Minibinder designs against an RNA-binding S4 domain-containing protein from Sphingomonadales

The binder covered a patch of strands and adjoining loops on its target, an RNA-binding S4 domain-containing protein from Sphingomonadales. Nonpolar side chains lay there beside arginines, exposed backbone and an acidic C-terminal tail. All structures and outcomes here were computed rather than measured, so every effect on binding is a prediction.

Target sequence: MSSGGSGESQRVDKFLWFSRLTKTRGEAQALAESRRLRIDGRVVSRPSALVRPGSVLAFTRFGKVRIVRVDILPTRRGSATDSQLLYSDLTQD

Starting minibinder, 64 residues: ENDDDDSGGELVTSPGARRAMLRRMLRIMEKNEYKDYIFNRMTRYFVRFRETLNFKYYERFMAL

In silico complex, binder last:
Amino acid sequence: MSSGGSGESQRVDKFLWFSRLTKTRGEAQALAESRRLRIDGRVVSRPSALVRPGSVLAFTRFGKVRIVRVDILPTRRGSATDSQLLYSDLTQD
Amino acid sequence: ENDDDDSGGELVTSPGARRAMLRRMLRIMEKNEYKDYIFNRMTRYFVRFRETLNFKYYERFMAL
């Protein structure tokens, strides 16, 4: 029986850039290539690694750890306001 | 694992205590970002504590 794991996925570099978690796609690619990005606890080595709704991303930028859960996979880089709907930031509140 | 049942344990009900505990966990993670062997476990216990508020996950985090 198929489960939610057979659903849609997206490259992590696109997700980070589309969701405005990084300012540029190059920044997203650098996070993955520098091994400073983890998906569900696994250190990523390639920007093409996949995320799905429910994936937990952990990364550090500017000395601060960010942990976010992917909620919605975007199809384009949206507005800053719309981007907040795409993930839940588990490190803030 | 079944030996370490996720049921039971005390919930942290004070919002102020919860926030202070979460912030302390994050500061420790930031100091350990280059220790891949434990950072993954820290992340898992952080998420479990934040989602369940069960004190046992804070304890497990601090024991790493």

At the start, the binder's first helix set L26 against target T91, M29 against target I67 and E30 against target K64 and V65. A loop carrying E33 led into the second helix, which ran from target R38 toward the tail.

The first design, L26T/E30M, gave a large predicted loss. Binder L26 had rested on target T91, and binder E30 had hydrogen-bonded to the backbone of target V65. Threonine is shorter than leucine and methionine is a poor hydrogen-bond partner, so either edit could have hurt. No reliable bound arrangement emerged to distinguish them.

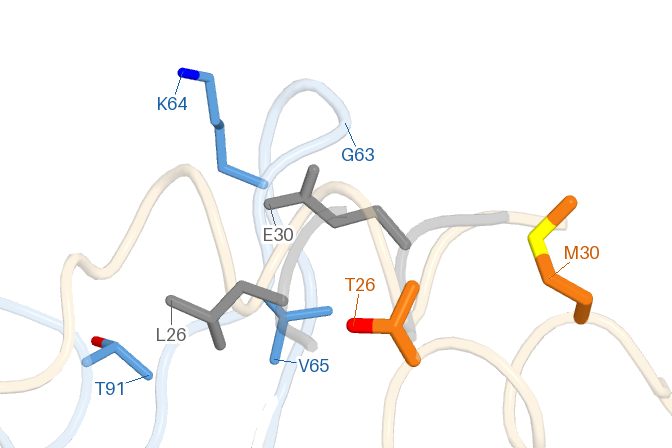
L26T/E30M laid onto the earlier pose, with old side chains gray, new ones orange and target G63, K64, V65 and T91 blue. In every panel, a dashed line is a polar contact in that particular model; the text counts only contacts that most of the models share.

With L26P alone, predicted binding was far weaker, and the binder could not be placed with confidence. Proline lacks the backbone NH that a helix uses for hydrogen bonding, so it probably distorted the first helix as well as removing the leucine that met target T91.

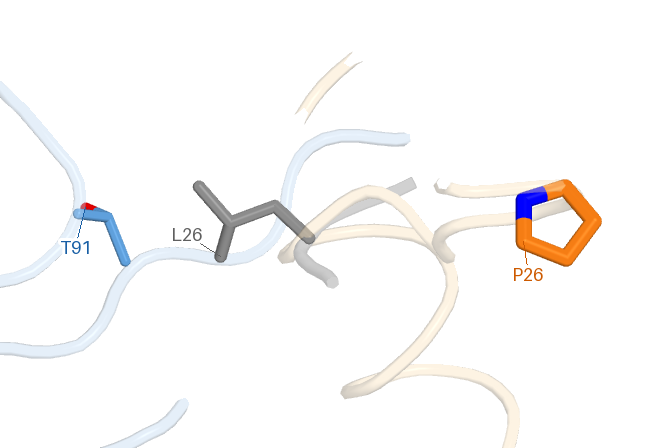
L26P laid onto the earlier pose, beside target T91.

F39W/R50N came out far behind the start in the prediction. Binder F39 had lain against target R38 and V65, while binder R50 had hydrogen-bonded to the backbone of target L90 and Q92 and paired with target D93. Tryptophan may have been too bulky, or asparagine too short, but the new complex was too uncertain to tell.

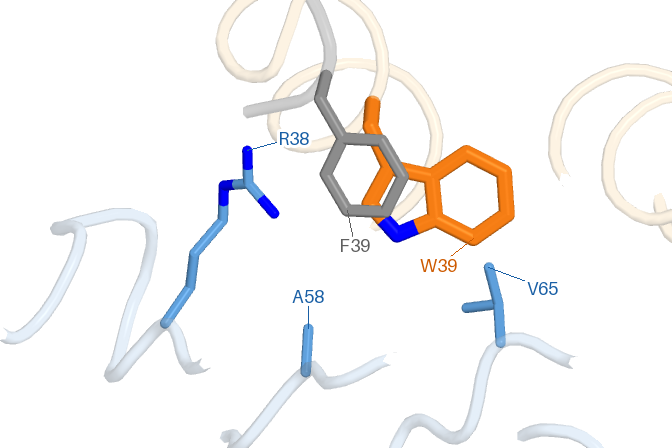
F39W laid onto the earlier pose, with target R38, A58 and V65.

E30W was computed to be strongly unfavorable. The glutamate had fitted against target K64 and V65 and bonded to the backbone there, and the tryptophan design had no dependable pose. A large aromatic ring was presumably a poor substitute for an acidic group beside a lysine.

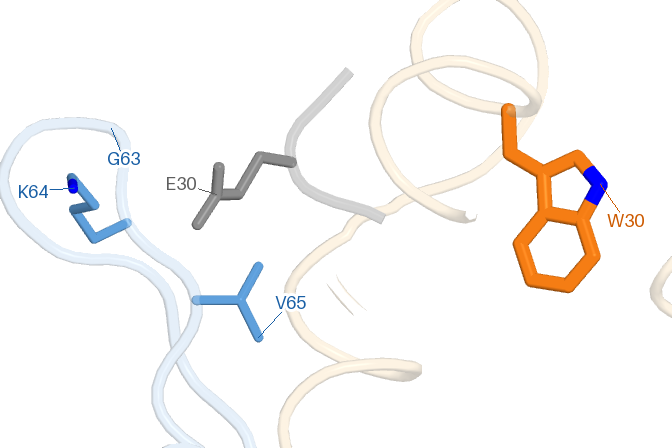
E30W laid onto the earlier pose, with target G63, K64 and V65.

E33D/E51Y greatly reduced predicted binding, leaving the start as the best design so far. Binder E33 had hydrogen-bonded to target T60, and binder E51 had formed a salt bridge with target R69. Shortening the first or neutralizing the second could have broken these links, although no trustworthy pose showed which mattered.

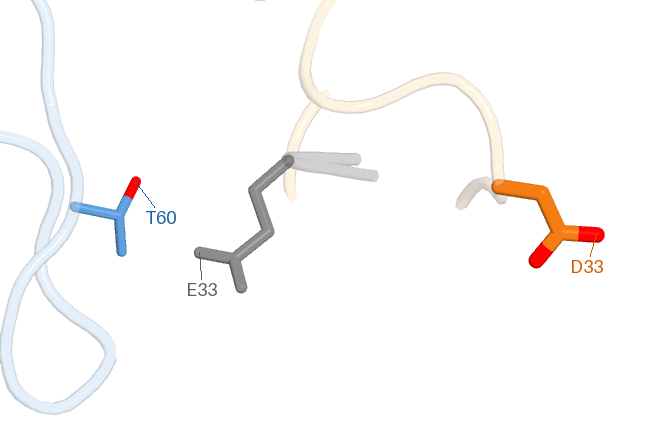
E33D laid onto the earlier pose, beside target T60.

T43V, in the second helix, improved predicted binding and was carried forward. The threonine had only grazed target I67, whereas valine packed against both A58 and I67 of the target. Binder N40 also gained a hydrogen bond to target R38. Valine has nearly threonine's shape, with a methyl in place of the hydroxyl, which likely suited this nonpolar spot on the strands.

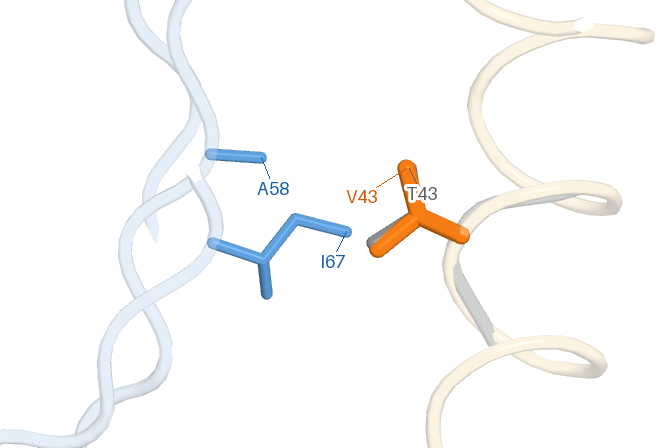
T43V with target A58 and I67.

Y34G/F55Y left predicted binding about unchanged from the T43V design and was not kept. Binder position 34 lay in the loop and position 55 in the third helix. Neither held a lasting contact with the target before or after, consistent with the neutral result.

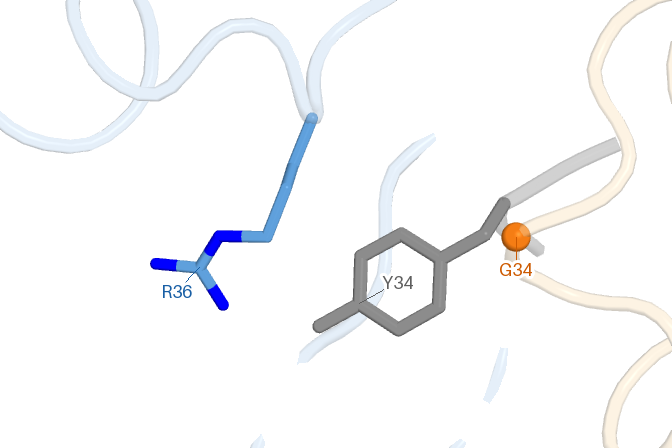
Y34G with target R36.

R50K came out roughly level in the prediction, and arginine stayed. In the best design so far, binder R50 lay against target L90 and hydrogen-bonded to the backbone of L90 and Q92. Lysine kept the packing and the Q92 bond, lost the L90 bond and formed a salt bridge with target D93, which binder R19 now also touched. These changes may have offset one another.

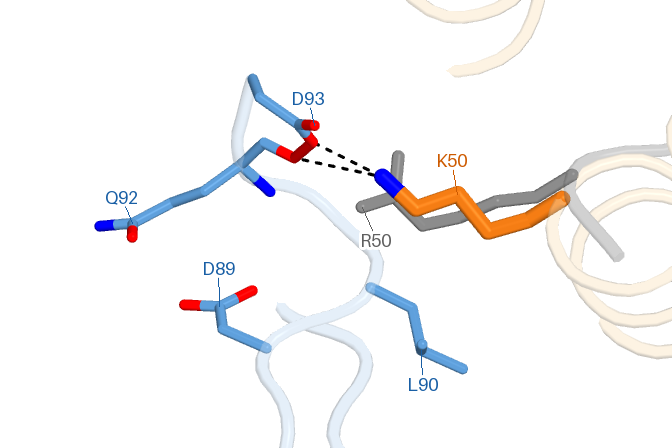
R50K with target D89, L90, Q92 and D93.

At the same position, R50Q brought a large predicted loss. The arginine's bonds to the target's tail gave way to a complex with no well-defined arrangement. Glutamine can donate hydrogen bonds but is shorter and neutral, so the contrast with lysine suggested that positive charge, reach or both mattered here.

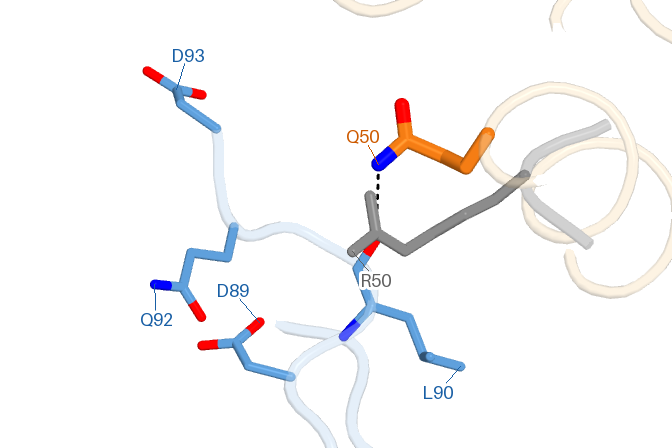
R50Q with target D89, L90, Q92 and D93.

For R50K/E51D, predicted binding was much weaker, and the binder's placement was uncertain. Since R50K alone had been tolerated, the cause was probably E51D or the combination. Aspartate keeps the charge of glutamate but is one carbon shorter, and may have been unable to maintain the salt bridge to target R69.

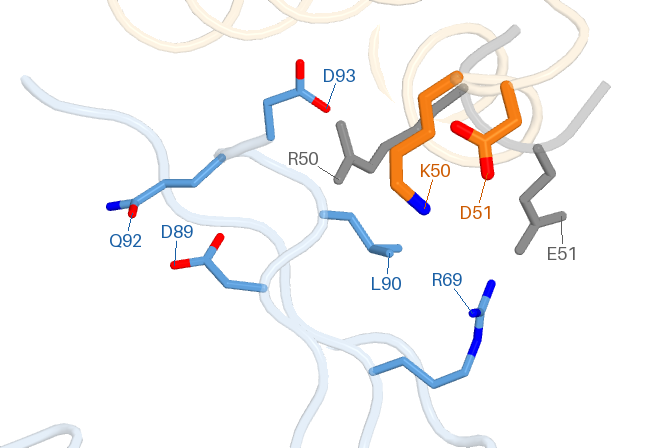
R50K/E51D laid onto the earlier pose, with target R69, D89, L90, Q92 and D93.

F46M was computed to be unfavorable. From the second helix, the binder's phenylalanine had spanned target I67, L90 and T91, while methionine reached only I67. A broad ring seemed better able than a flexible chain to cover the strand and the tail together.

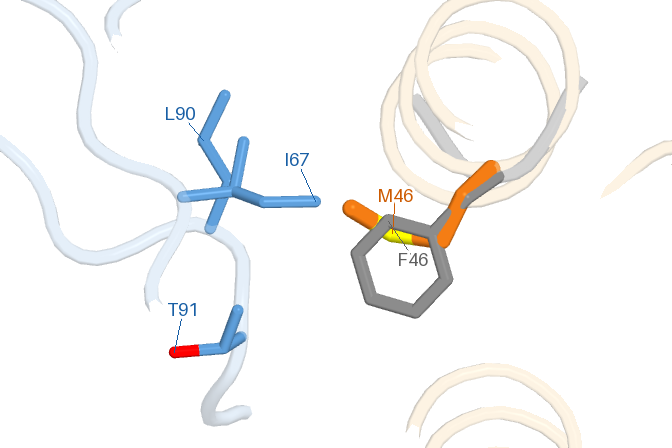
F46M with target I67, L90 and T91.

K35D/L53G came out ahead in the prediction, and both edits joined T43V in the best design so far. Neither loop position made steady contact with the target before or after. Elsewhere, binder R19 came against target D93, binder M29 left target I67, and binder E33 lost its packing on target T60 and its backbone hydrogen bond to target R38. These contacts did not explain the gain, and neither edit was tested alone.

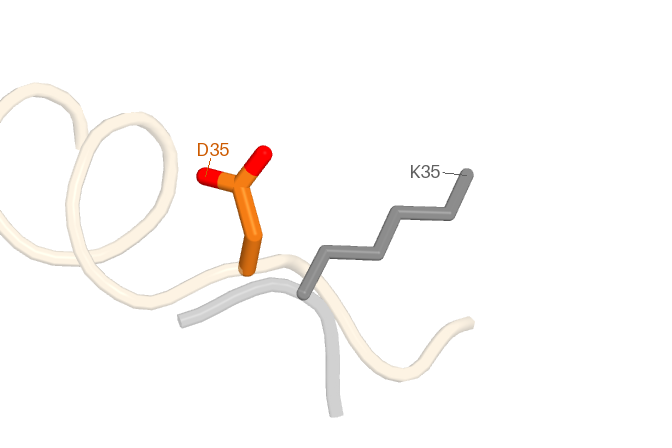
K35D, with no target residue near enough to draw.

Y34D/R50K reduced predicted binding relative to that design. Binder position 34 still had no steady contact, and the lysine engaged target Q92 but lost the arginine's hold on L90. The pose shifted: binder L26 moved from target T91 to T60 and G63, binder M25 met target I67, and binder R19 and E30 left target D93 and K64, respectively. R50K had been neutral earlier, so the aspartate or the changed background may have contributed.

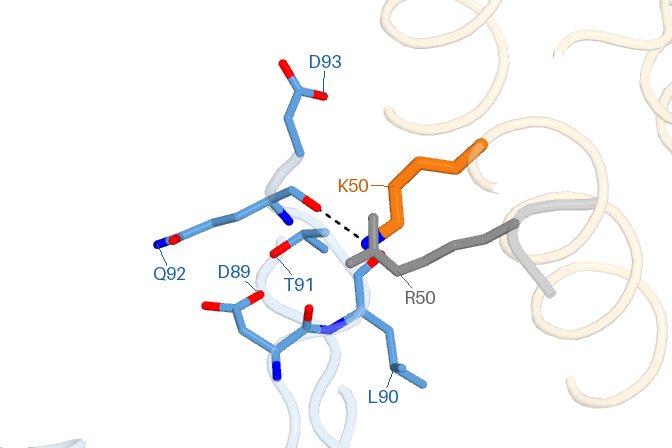
R50K with target D89, L90, T91, Q92 and D93.

F46L/R50S fell far behind in the prediction. Leucine kept the contact with target I67 but gave up L90 and T91, as methionine had. Serine merely brushed target L90 and made none of the arginine's backbone hydrogen bonds. Both smaller side chains withdrew from the target's tail, a likely reason for the loss.

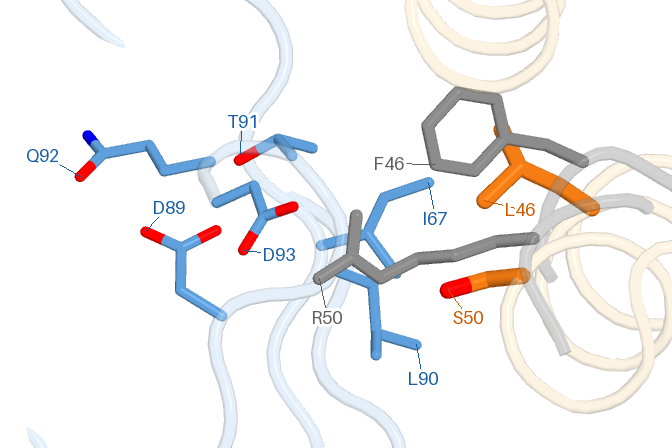
F46L/R50S with target I67, D89, L90, T91, Q92 and D93.

R19E, in the first helix, sharply reduced predicted binding. The arginine had touched target D93, whereas glutamate found no stable partner, and binder N40 lost its hydrogen bond to target R38. Reversing the charge plausibly introduced repulsion from the acidic end of the target.

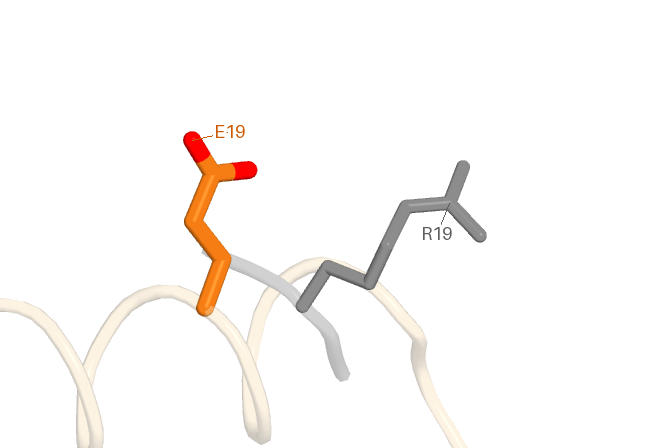
R19E, with the old binder laid onto the new pose and no target residue near enough to draw.

D36A/F46Y produced a large predicted gain, and both edits were kept. At binder position 36, a salt bridge to target R38 gave way to alanine packing on target G41 and R42. The tyrosine no longer packed on target I67 or L90, but stayed on T91 and hydrogen-bonded to its backbone.

The binder also shifted, bringing its L22, M25 and L26 onto target T91, I67 and T60, respectively. Binder R19 left target D93, L26 left T91, and binder E30 no longer packed on target K64. The small alanine may have allowed a closer approach to the target loop while the tyrosine hydroxyl secured the tail, but their contributions were not separated.

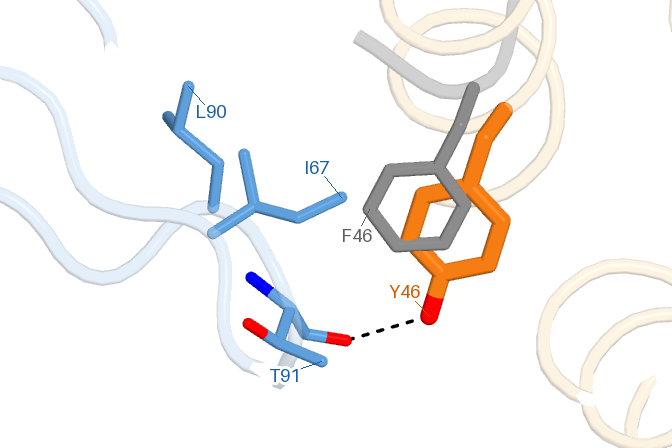
F46Y with target I67, L90 and T91.

D35N/A36D was computed to be highly unfavorable against the best design so far. The restored aspartate regained its salt bridge to target R38, touched target R42 and bonded to the backbone of target V43, while binder position 35 lost its faint contact with target R38 and G41. Binder L22, V43 and Y46 gained packing on target V65, V56 and I67, respectively. However, binder M29 left target V65, binder F39 left target A58, and the backbone of binder Y34 lost its bond to target R38. The added polar contacts may have come at the expense of the surrounding fit, though D35N could also have been responsible.

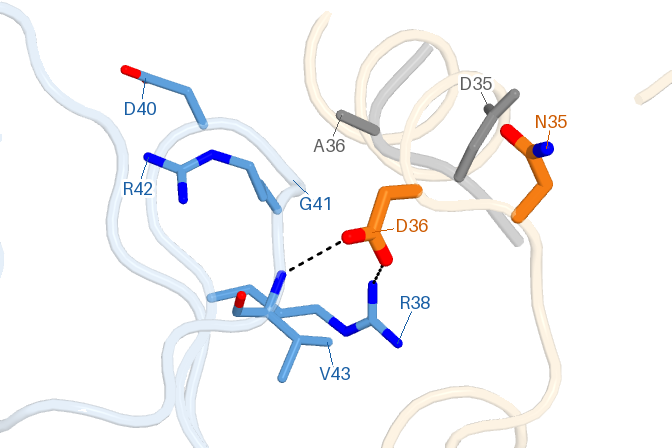
D35N/A36D with target R38, D40, G41, R42 and V43.

With L26M/V43F, predicted binding was far weaker, and no credible pose remained. Binder L26 had nestled against target T60, G63 and V65, and binder V43 against target I67. Phenylalanine may have overfilled a space suited to valine, but an effect of the methionine could not be excluded.

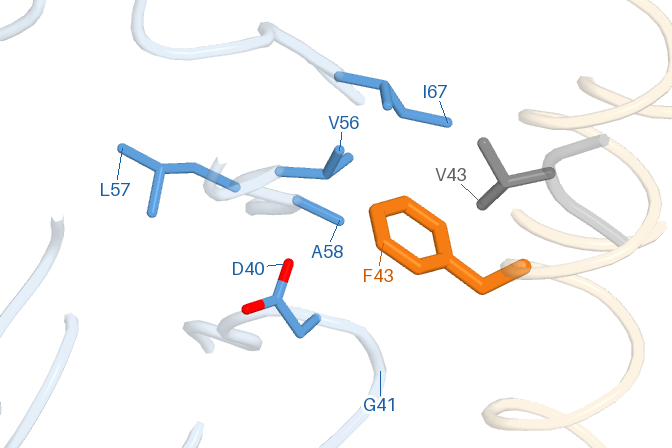
V43F with target D40, G41, V56, L57, A58 and I67.

The best design overall carried K35D/D36A/T43V/F46Y/L53G. Its predicted binding was far stronger than that of the start, and its interface was modeled with confidence.

Final sequence: ENDDDDSGGELVTSPGARRAMLRRMLRIMEKNEYDAYIFNRMVRYYVRFRETGNFKYYERFMAL

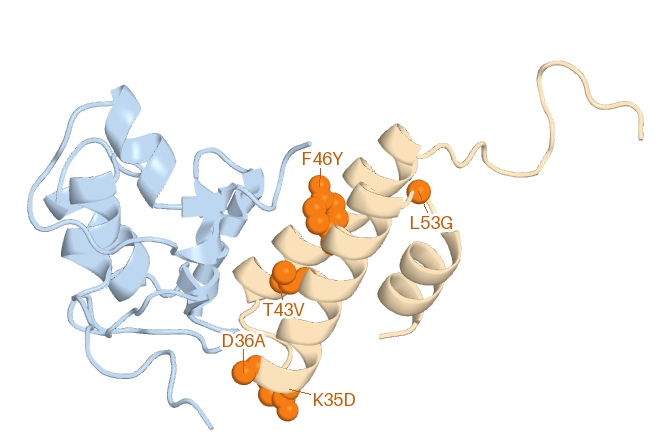
The final complex, with the target pale blue, the binder pale orange and side chains that differ from the start shown as orange spheres.

Taken together, the predictions favored nonpolar packing across the target's strands with polar links at the edges. Binder M25, L26, M29, F39 and V43 covered the patch around target A58, T60, V65 and I67, with valine preferred to threonine at binder position 43. At one edge, the backbone of binder E33 and Y34 bonded to target R38, and binder N40 bonded to the backbone of target D40 and G41. A small alanine at binder position 36 was favored together with tyrosine at 46, whose ring and hydroxyl suited the tail at the other edge. That tail also favored a long, positive side chain at binder position 50, with binder V47 on target L90 and binder R18 pairing with target D93.

The predictions argued against proline at binder position 26, tryptophan at 30, a negative charge at 19, a nonaromatic side chain at 46 and a shorter, neutral one at 50. Paired edits gave less direct reasons to avoid extra bulk at binder positions 39 and 43, a return to aspartate at 36, and replacement of the glutamates at 33 and 51.